The target is the transcription antitermination protein NusB from a Burkholderiales bacterium.

Target sequence: MASDKSDRAAGGGKTSRRRSREFAAQGIYQWLLSAETPDRILAHLAEREDFARADAEHCSALIRGAIREVEALRTALAPHLDRPINALSPVEHAILLLATFELTRHLEIPRRVVINEAIEIAKRFGGADGYKYVNGVLDRLAKIARAAEQ

Starting minibinder: NKEKKKKIEKYFQKAVKYYKKGDDAKAKKALKKFFKLIKELKKDDPEYYRKQFRRGANLNAKVAGFN

Co-folded model of the target and the binder:
Amino acid sequence: MASDKSDRAAGGGKTSRRRSREFAAQGIYQWLLSAETPDRILAHLAEREDFARADAEHCSALIRGAIREVEALRTALAPHLDRPINALSPVEHAILLLATFELTRHLEIPRRVVINEAIEIAKRFGGADGYKYVNGVLDRLAKIARAAEQ
Amino acid sequence: NKEKKKKIEKYFQKAVKYYKKGDDAKAKKALKKFFKLIKELKKDDPEYYRKQFRRGANLNAKVAGFN
Repeated sequence: MASDKSDRAAGGGKTSRRRSREFAAQGIYQWLLSAETPDRILAHLAEREDFARADAEHCSALIRGAIREVEALRTALAPHLDRPINALSPVEHAILLLATFELTRHLEIPRRVVINEAIEIAKRFGGADGYKYVNGVLDRLAKIARAAEQ
Repeated sequence: NKEKKKKIEKYFQKAVKYYKKGDDAKAKKALKKFFKLIKELKKDDPEYYRKQFRRGANLNAKVAGFN
């Protein structure tokens, strides 16, 4: 079968879900700057050749969920920030929205996994020390959002 | 709208300029203005809007370091 990569059974593994989170951070970031619909954002992401390696359904769920619930996610984040939320860099803002969405809405994912994946995105795409800030914010948030989980 | 399209191009080129200088904060500010302006033409010229959105989104990803 010479179908494109999107027709294969998604790997379903850690690599595919990690790619989904990277693209989800990109999609949320694009939304923060453009305020365009999730449909338009996802269509643009799907034009990339490397998008086929992500779990597209997982990526879509992350982007749509974070945007749909953005007010609640910002409310959960705000007590743990050292600045007003609109002073965050858009990349940090996107990563924090994504990770907060997973911490609060996807309890099946261990908190350490959510935080580690967010840190890796921040290391790759954030400023030189932005991942330290992301780590500190999410550690504080997780103590409340995941209080029963250690 | 010819005048608005000139303004759109001005902000896109400003974003490119700041990106090349490594001033990501100013590049993002210019892109935010760019996206606001193209959205004003979404109803009147949807094909122009779609082309400019793709163009802006590609630069936006580069500014953030997404490949």

All structures and changes in binding described here are computed predictions, and none has been checked by experiment.

The first design changes the binder's phenylalanine 53 to leucine, arginine 54 to isoleucine and alanine 57 to proline, and it ranks far lower than the starting baseline. In the baseline, these third-helix residues all lie against the target's His44, with Phe53 also touching Gln30, Glu36 and Arg40, and Arg54 forming a salt bridge to Glu47. The variant has no reliable pose. Proline could disrupt the helix, but its effect cannot be separated from the other edits.

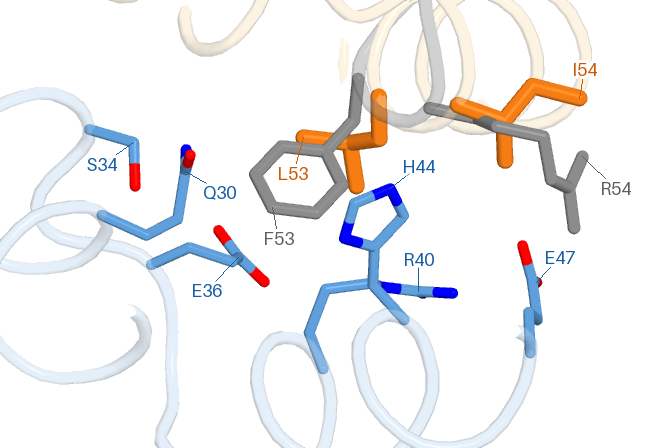
Phenylalanine 53 to leucine and arginine 54 to isoleucine, overlaid on the earlier pose near Arg40, His44 and Glu47, with old side chains gray, new ones orange and target residues blue. Each close-up shows one of several predicted models, with close polar atoms joined by dashes; the description keeps to bonds found in a majority of the models.

Changing lysine 28 to histidine, in the binder's second helix, is predicted to boost binding greatly. Histidine keeps lysine's contacts with the target's Tyr29, Leu33 and Pro90 and adds a hydrogen bond to Tyr29. A mostly neutral ring probably suits this greasy patch better than a charged amine. Elsewhere, the binder's Arg50 loses its close, like-charge contact with the target's Arg40. This becomes the baseline.

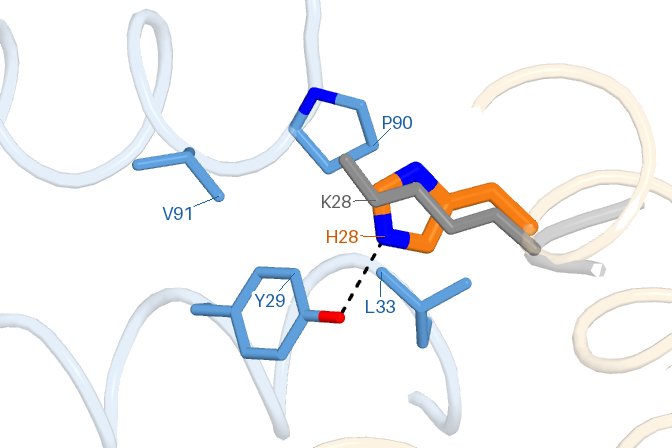
Lysine 28 to histidine, beside the target's Tyr29, Leu33 and Pro90.

With tyrosine 49 changed to histidine, the next design ranks higher. At this third-helix position, tyrosine hydrogen bonds to the target's Glu36 and rests against Arg40, whereas histidine hydrogen bonds to both. Its ability to donate and accept may suit this pair of opposite charges. The backbone of the binder's Ala57 also gains a hydrogen bond to the target's Gln30. His49 is carried forward.

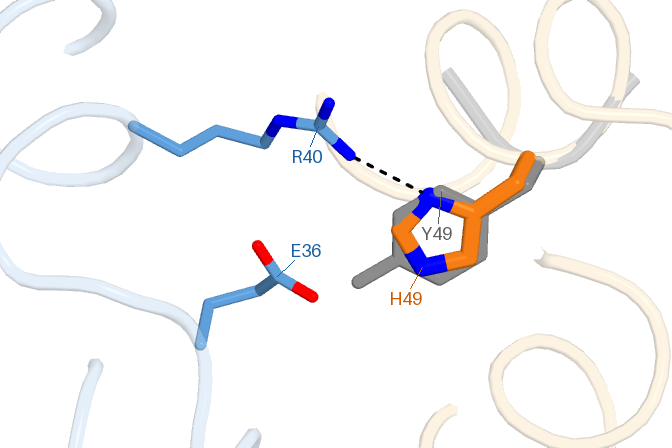
Tyrosine 49 to histidine, with the target's Glu36 and Arg40.

Histidine 28 to isoleucine leaves predicted binding about the same. Isoleucine still covers the target's Leu33 and Pro90 but loses Tyr29, which gains a hydrogen bond from the binder's Asn60. Histidine's own hydrogen bond thus looks dispensable, and its advantage over lysine may lie in shedding the charge. The baseline keeps His28.

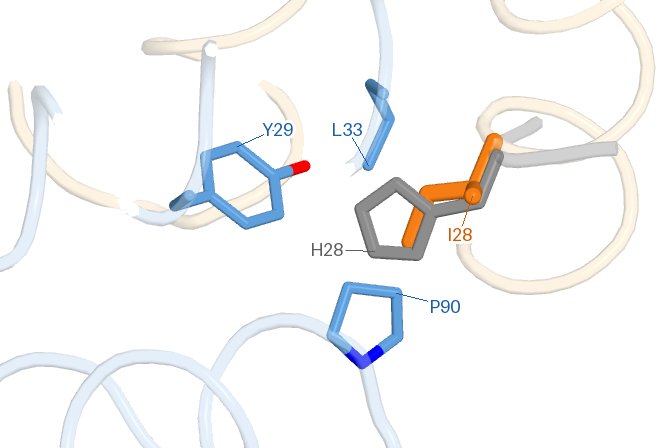
Histidine 28 to isoleucine, near the target's Tyr29, Leu33 and Pro90.

Combining lysine 39 to glutamate, alanine 57 to glycine and alanine 61 to glycine is predicted to diminish binding sharply. In the baseline, Lys39 only grazes the target's Ala35, Ala61 brushes Tyr29 and Gln30, and Ala57 sits against His44. No convincing complex emerges for the variant. Two glycines a turn apart could loosen the third helix, though the charge reversal may also contribute.

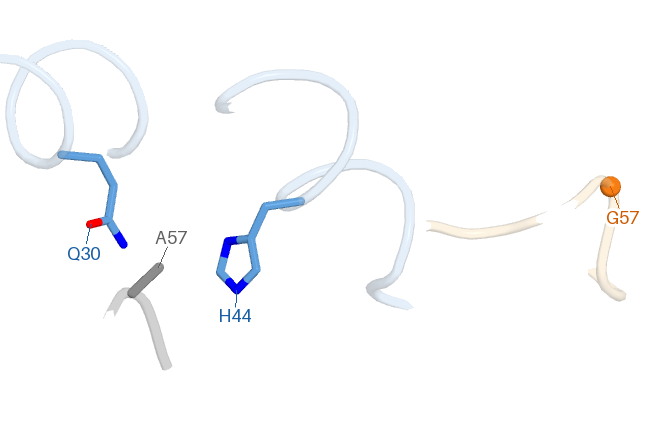
Alanine 57 to glycine, overlaid on the earlier pose by the target's Gln30 and His44.

Lysine 32 to tryptophan, in the second helix, ranks far lower. Both side chains touch the target's Leu33, so the bulky ring gains no new partner. Meanwhile the binder's His28 loses Leu33, and the backbone hydrogen bonds from its Ala57 and Asn60 to the target's Gln30 and Tyr29 disappear. Tryptophan may be crowding its neighbors out of position.

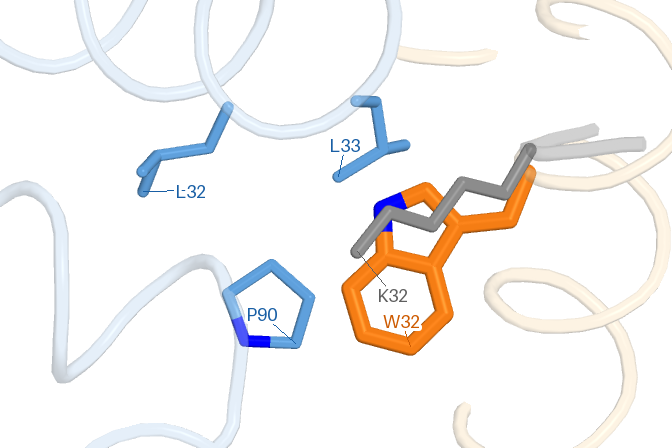
Lysine 32 to tryptophan, by the target's Leu32, Leu33 and Pro90.

The next design makes the edits phenylalanine 35 to valine, phenylalanine 53 to arginine and asparagine 60 to glycine, and predicted binding falls steeply. Phe35 normally lies on the target's Leu33 and Ser34, Phe53 on Ser34, Glu36 and Arg40, and Asn60 on Tyr29, Gln30 and Leu33. With all three replaced, the binder cannot be placed with confidence, and no single edit can be blamed.

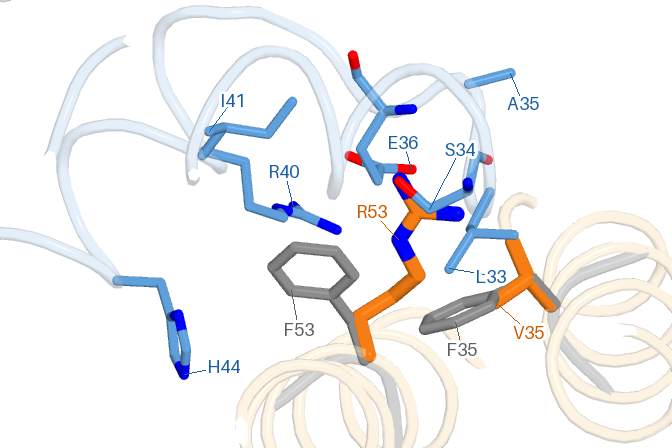
Phenylalanine 53 to arginine and phenylalanine 35 to valine, overlaid on the earlier pose near the target's Leu33, Ser34, Glu36 and Arg40.

On its own, phenylalanine 53 to asparagine ranks far lower. The ring that spans the target's Ser34, Glu36 and Arg40 gives way to a small polar amide, and the model finds no dependable pose. This suggests that the ring is an anchor, and that its loss could have contributed to the earlier drops involving this position.

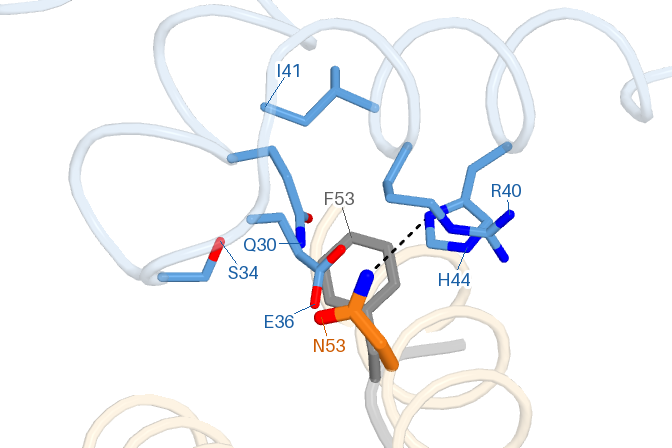
Phenylalanine 53 to asparagine, among the target's Ser34, Glu36, Arg40 and His44.

Lysine 42 to serine, phenylalanine 53 to tyrosine and alanine 64 to isoleucine together rank level with the baseline, which stays. Serine gives up the salt bridge to the target's Glu36, but also the repulsion from Arg40. Tyrosine keeps a ring against Glu36 and Arg40, trading Ser34 for Gln30 and His44. Isoleucine reaches beyond Tyr29 to Val91 and Phe125. Gains and losses may cancel, but tyrosine appears acceptable in this combination.

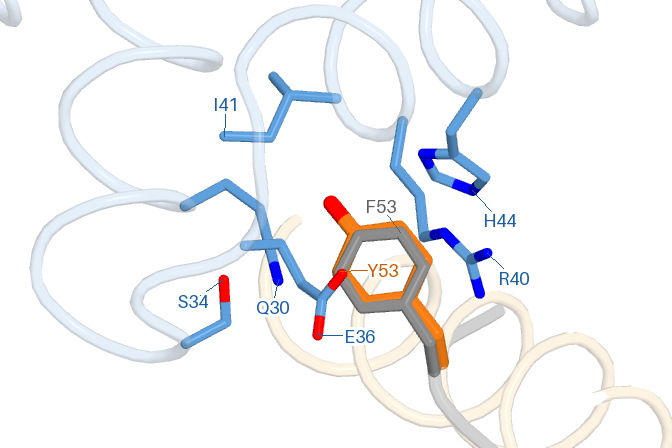
Phenylalanine 53 to tyrosine, with the target's Gln30, Glu36, Arg40 and His44.

Histidine 28 to glutamate is predicted to diminish binding. Glutamate retains the hydrogen bond to the target's Tyr29 and the packing with Tyr29, Leu33 and Pro90, although the binder's Ala57 and Asn60 lose their backbone hydrogen bonds to the target. Since lysine and glutamate both trail histidine while isoleucine matches it, this patch seems to disfavor either charge.

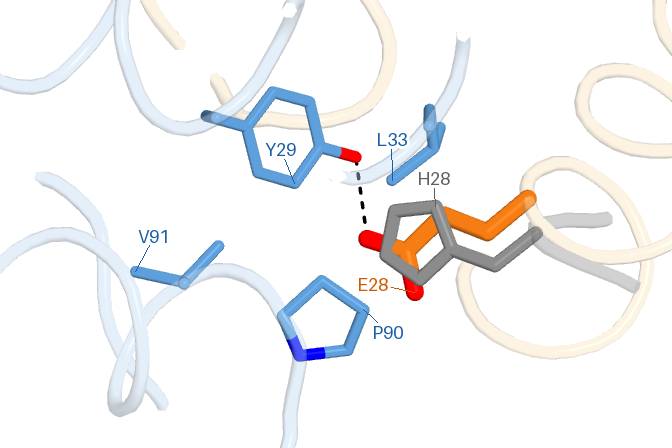
Histidine 28 to glutamate, against the target's Tyr29, Leu33 and Pro90.

Three third-helix edits, tyrosine 48 to tryptophan, arginine 50 to serine and asparagine 60 to alanine, are predicted to boost binding. Position 48 has no lasting target contact before or after. Ser50 removes a positive charge near the target's Arg40 and hydrogen bonds to it through the backbone. Ala60 loses asparagine's contacts with Gln30 and Leu33 but keeps its packing and backbone hydrogen bond with Tyr29. Less repulsion and a steadier helix are both plausible, though neither is tested alone. All three edits enter the baseline.

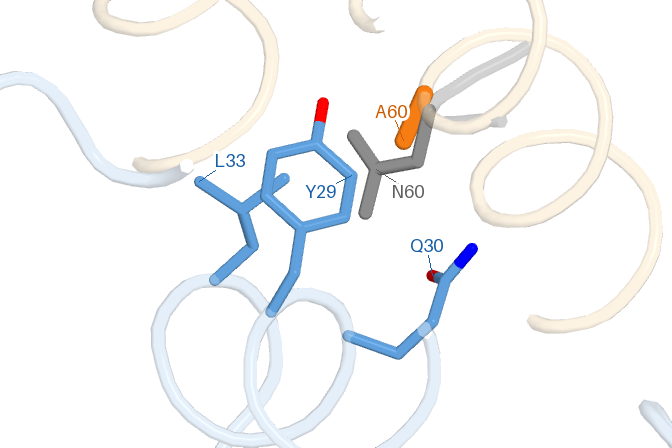
Asparagine 60 to alanine, near the target's Tyr29, Gln30 and Leu33.

Lysine 32 to isoleucine makes little difference to the ranking and is not kept. Lysine now only skims the target's Leu32 and Leu33, while isoleucine settles against Leu33. The position apparently accepts a moderate hydrophobic side chain, though not tryptophan's bulk.

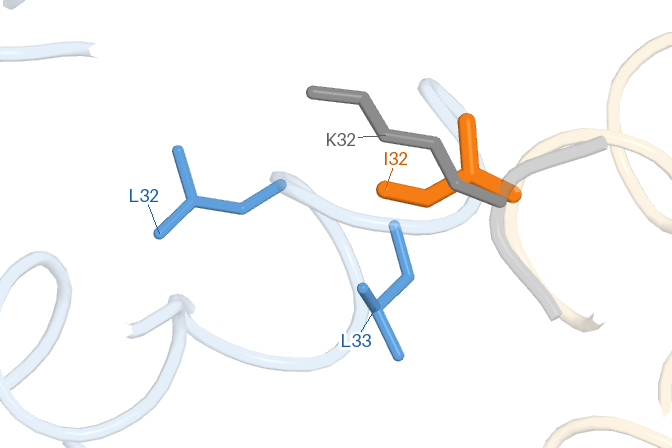
Lysine 32 to isoleucine, beside the target's Leu32 and Leu33.

In the binder's C-terminal loop, phenylalanine 66 to tryptophan leaves predicted binding essentially unchanged. The larger ring keeps the target's Gln26 and Phe125 and exchanges Ala25 and Tyr29 for Phe23, Leu45 and Arg48. There seems to be room for either aromatic residue, and Phe66 stays.

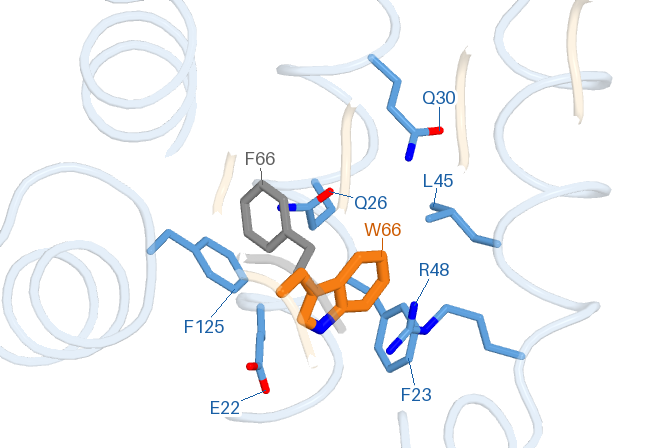
Phenylalanine 66 to tryptophan, among the target's Phe23, Gln26, Leu45, Arg48 and Phe125.

Arginine 54 to alanine also ranks about the same. The salt bridge to the target's Glu47 goes, contact with His44 dwindles, and the binder's Asn67 loses its backbone hydrogen bond to the target's Arg48. The bridge may contribute little because water competes for such charged groups. The baseline is unchanged.

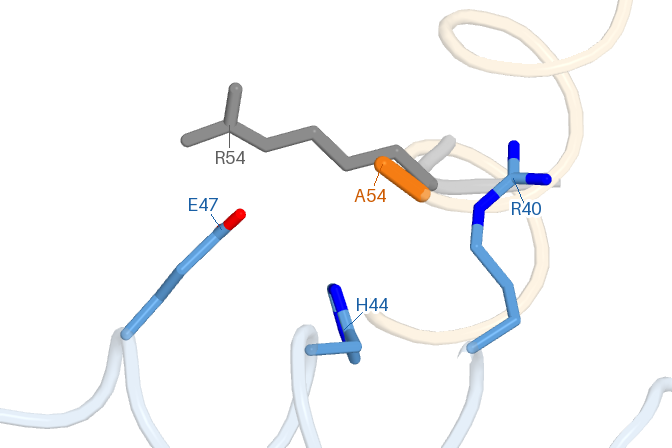
Arginine 54 to alanine, near the target's Arg40, His44 and Glu47.

A large drop in predicted binding follows from phenylalanine 35 to methionine, alanine 64 to methionine and phenylalanine 66 to glutamine. Met35 still touches the target's Leu33 and Ser34. Met64 spreads from Tyr29 onto Ala25, Gln26, Val91 and Phe125, much of it Phe66's former surface, while Gln66 hardly reaches Phe125. The binder's Ala60 also loses its backbone hydrogen bond to the target's Tyr29. Flexible chains may substitute poorly for the two rings, but the edits are not separated.

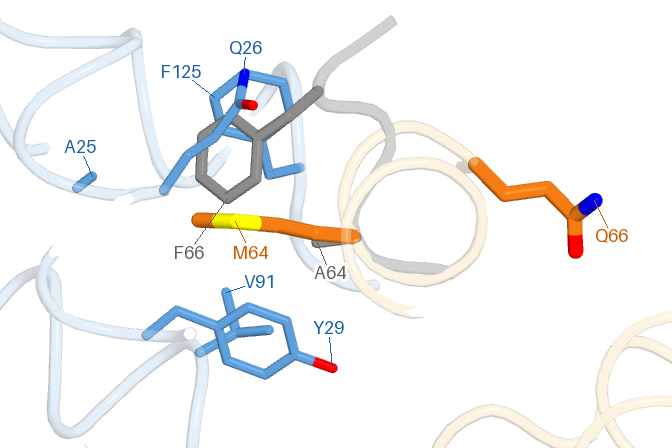
Phenylalanine 66 to glutamine and alanine 64 to methionine, with the old binder overlaid on the new pose by the target's Gln26, Tyr29 and Phe125.

The design with phenylalanine 53 to aspartate, alanine 57 to leucine and alanine 60 to tyrosine ranks far lower. It has no trustworthy pose. Losing the ring over the target's Glu36 and Arg40 could be enough, as with asparagine. The two alanines sit close to the target's Gln30 and Tyr29, but the effect of enlarging them cannot be read here.

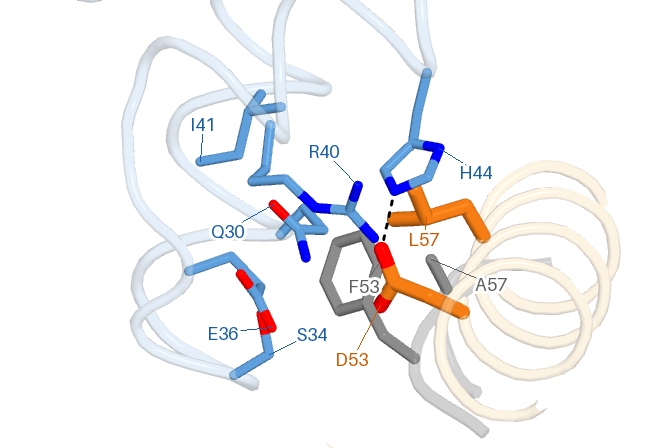
Phenylalanine 53 to aspartate and alanine 57 to leucine, near the target's Gln30, Glu36, Arg40 and His44.

Phenylalanine 53 to serine, arginine 54 to glutamate and phenylalanine 66 to serine are together predicted to diminish binding greatly. Ser53 replaces broad packing with a hydrogen bond to the target's Glu36, Glu54 faces the like charge of Glu47, and Ser66 makes no steady contact. The binder's Lys42 also loses its salt bridge to the target's Glu36. The missing rings are likely suspects, though the charge reversal is not excluded.

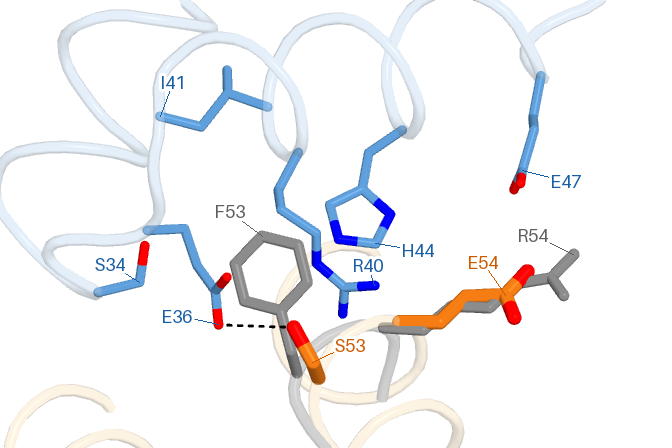
Phenylalanine 53 to serine and arginine 54 to glutamate, by the target's Glu36, Arg40, His44 and Glu47.

Arginine 54 to aspartate ranks alongside the baseline and is not adopted. Aspartate sits unfavorably near the target's Glu47, but forms a salt bridge with Arg40 and a hydrogen bond with His44. With partners of both signs nearby, this position seems to accept either charge, which makes Glu54 a less likely cause of the previous drop.

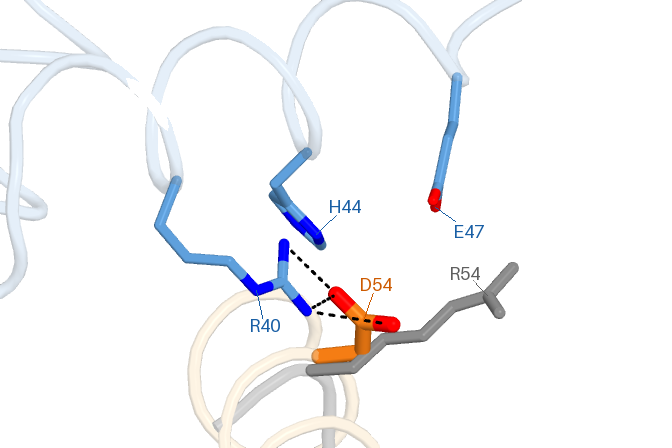
Arginine 54 to aspartate, with the target's Arg40, His44 and Glu47.

Alanine 57 to tryptophan brings no clear change in predicted binding, so alanine stays. Tryptophan keeps the backbone hydrogen bond to the target's Gln30 and extends its packing from His44 to Gln30, Ile41 and Leu45. Possibly offsetting this, the binder's Asn58 loses its hydrogen bond to His44, and its Lys42 approaches the target's Arg40. Size alone is therefore unlikely to explain the earlier drops involving position 57.

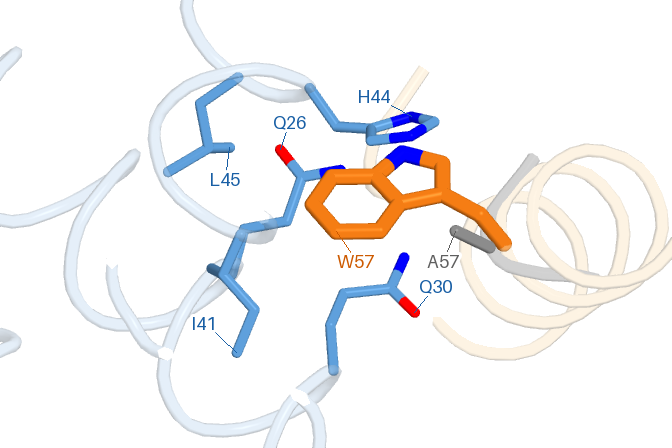
Alanine 57 to tryptophan, among the target's Gln30, Ile41, His44 and Leu45.

The best design carries His28, Trp48, His49, Ser50 and Ala60. It ranks far higher than the start, and its interface is predicted with confidence.

Final sequence: NKEKKKKIEKYFQKAVKYYKKGDDAKAHKALKKFFKLIKELKKDDPEWHSKQFRRGANLAAKVAGFN

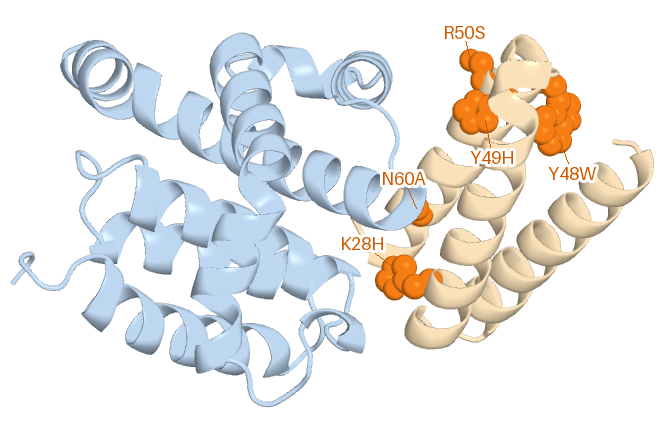
The final complex, with the target pale blue, the binder pale orange and side chains that differ from the start as orange spheres.

For this target, the predictions favor an aromatic ring at binder position 53, over the target's Glu36 and Arg40, and an uncharged residue such as histidine or isoleucine at 28, against Leu33 and Pro90. They favor histidine at 49 and, as a group, Trp48, Ser50 and Ala60. Rings at 35, on the target's Leu33, and at 66, on Gln26 and Phe125, look worth keeping, although they are only removed alongside other edits. Position 54 is permissive, and 57 has room for tryptophan without a predicted gain.

The predictions argue against charge at 28, tryptophan at 32 and small polar residues at 53. Less certainly, they disfavor proline or glycine in the binder's third helix.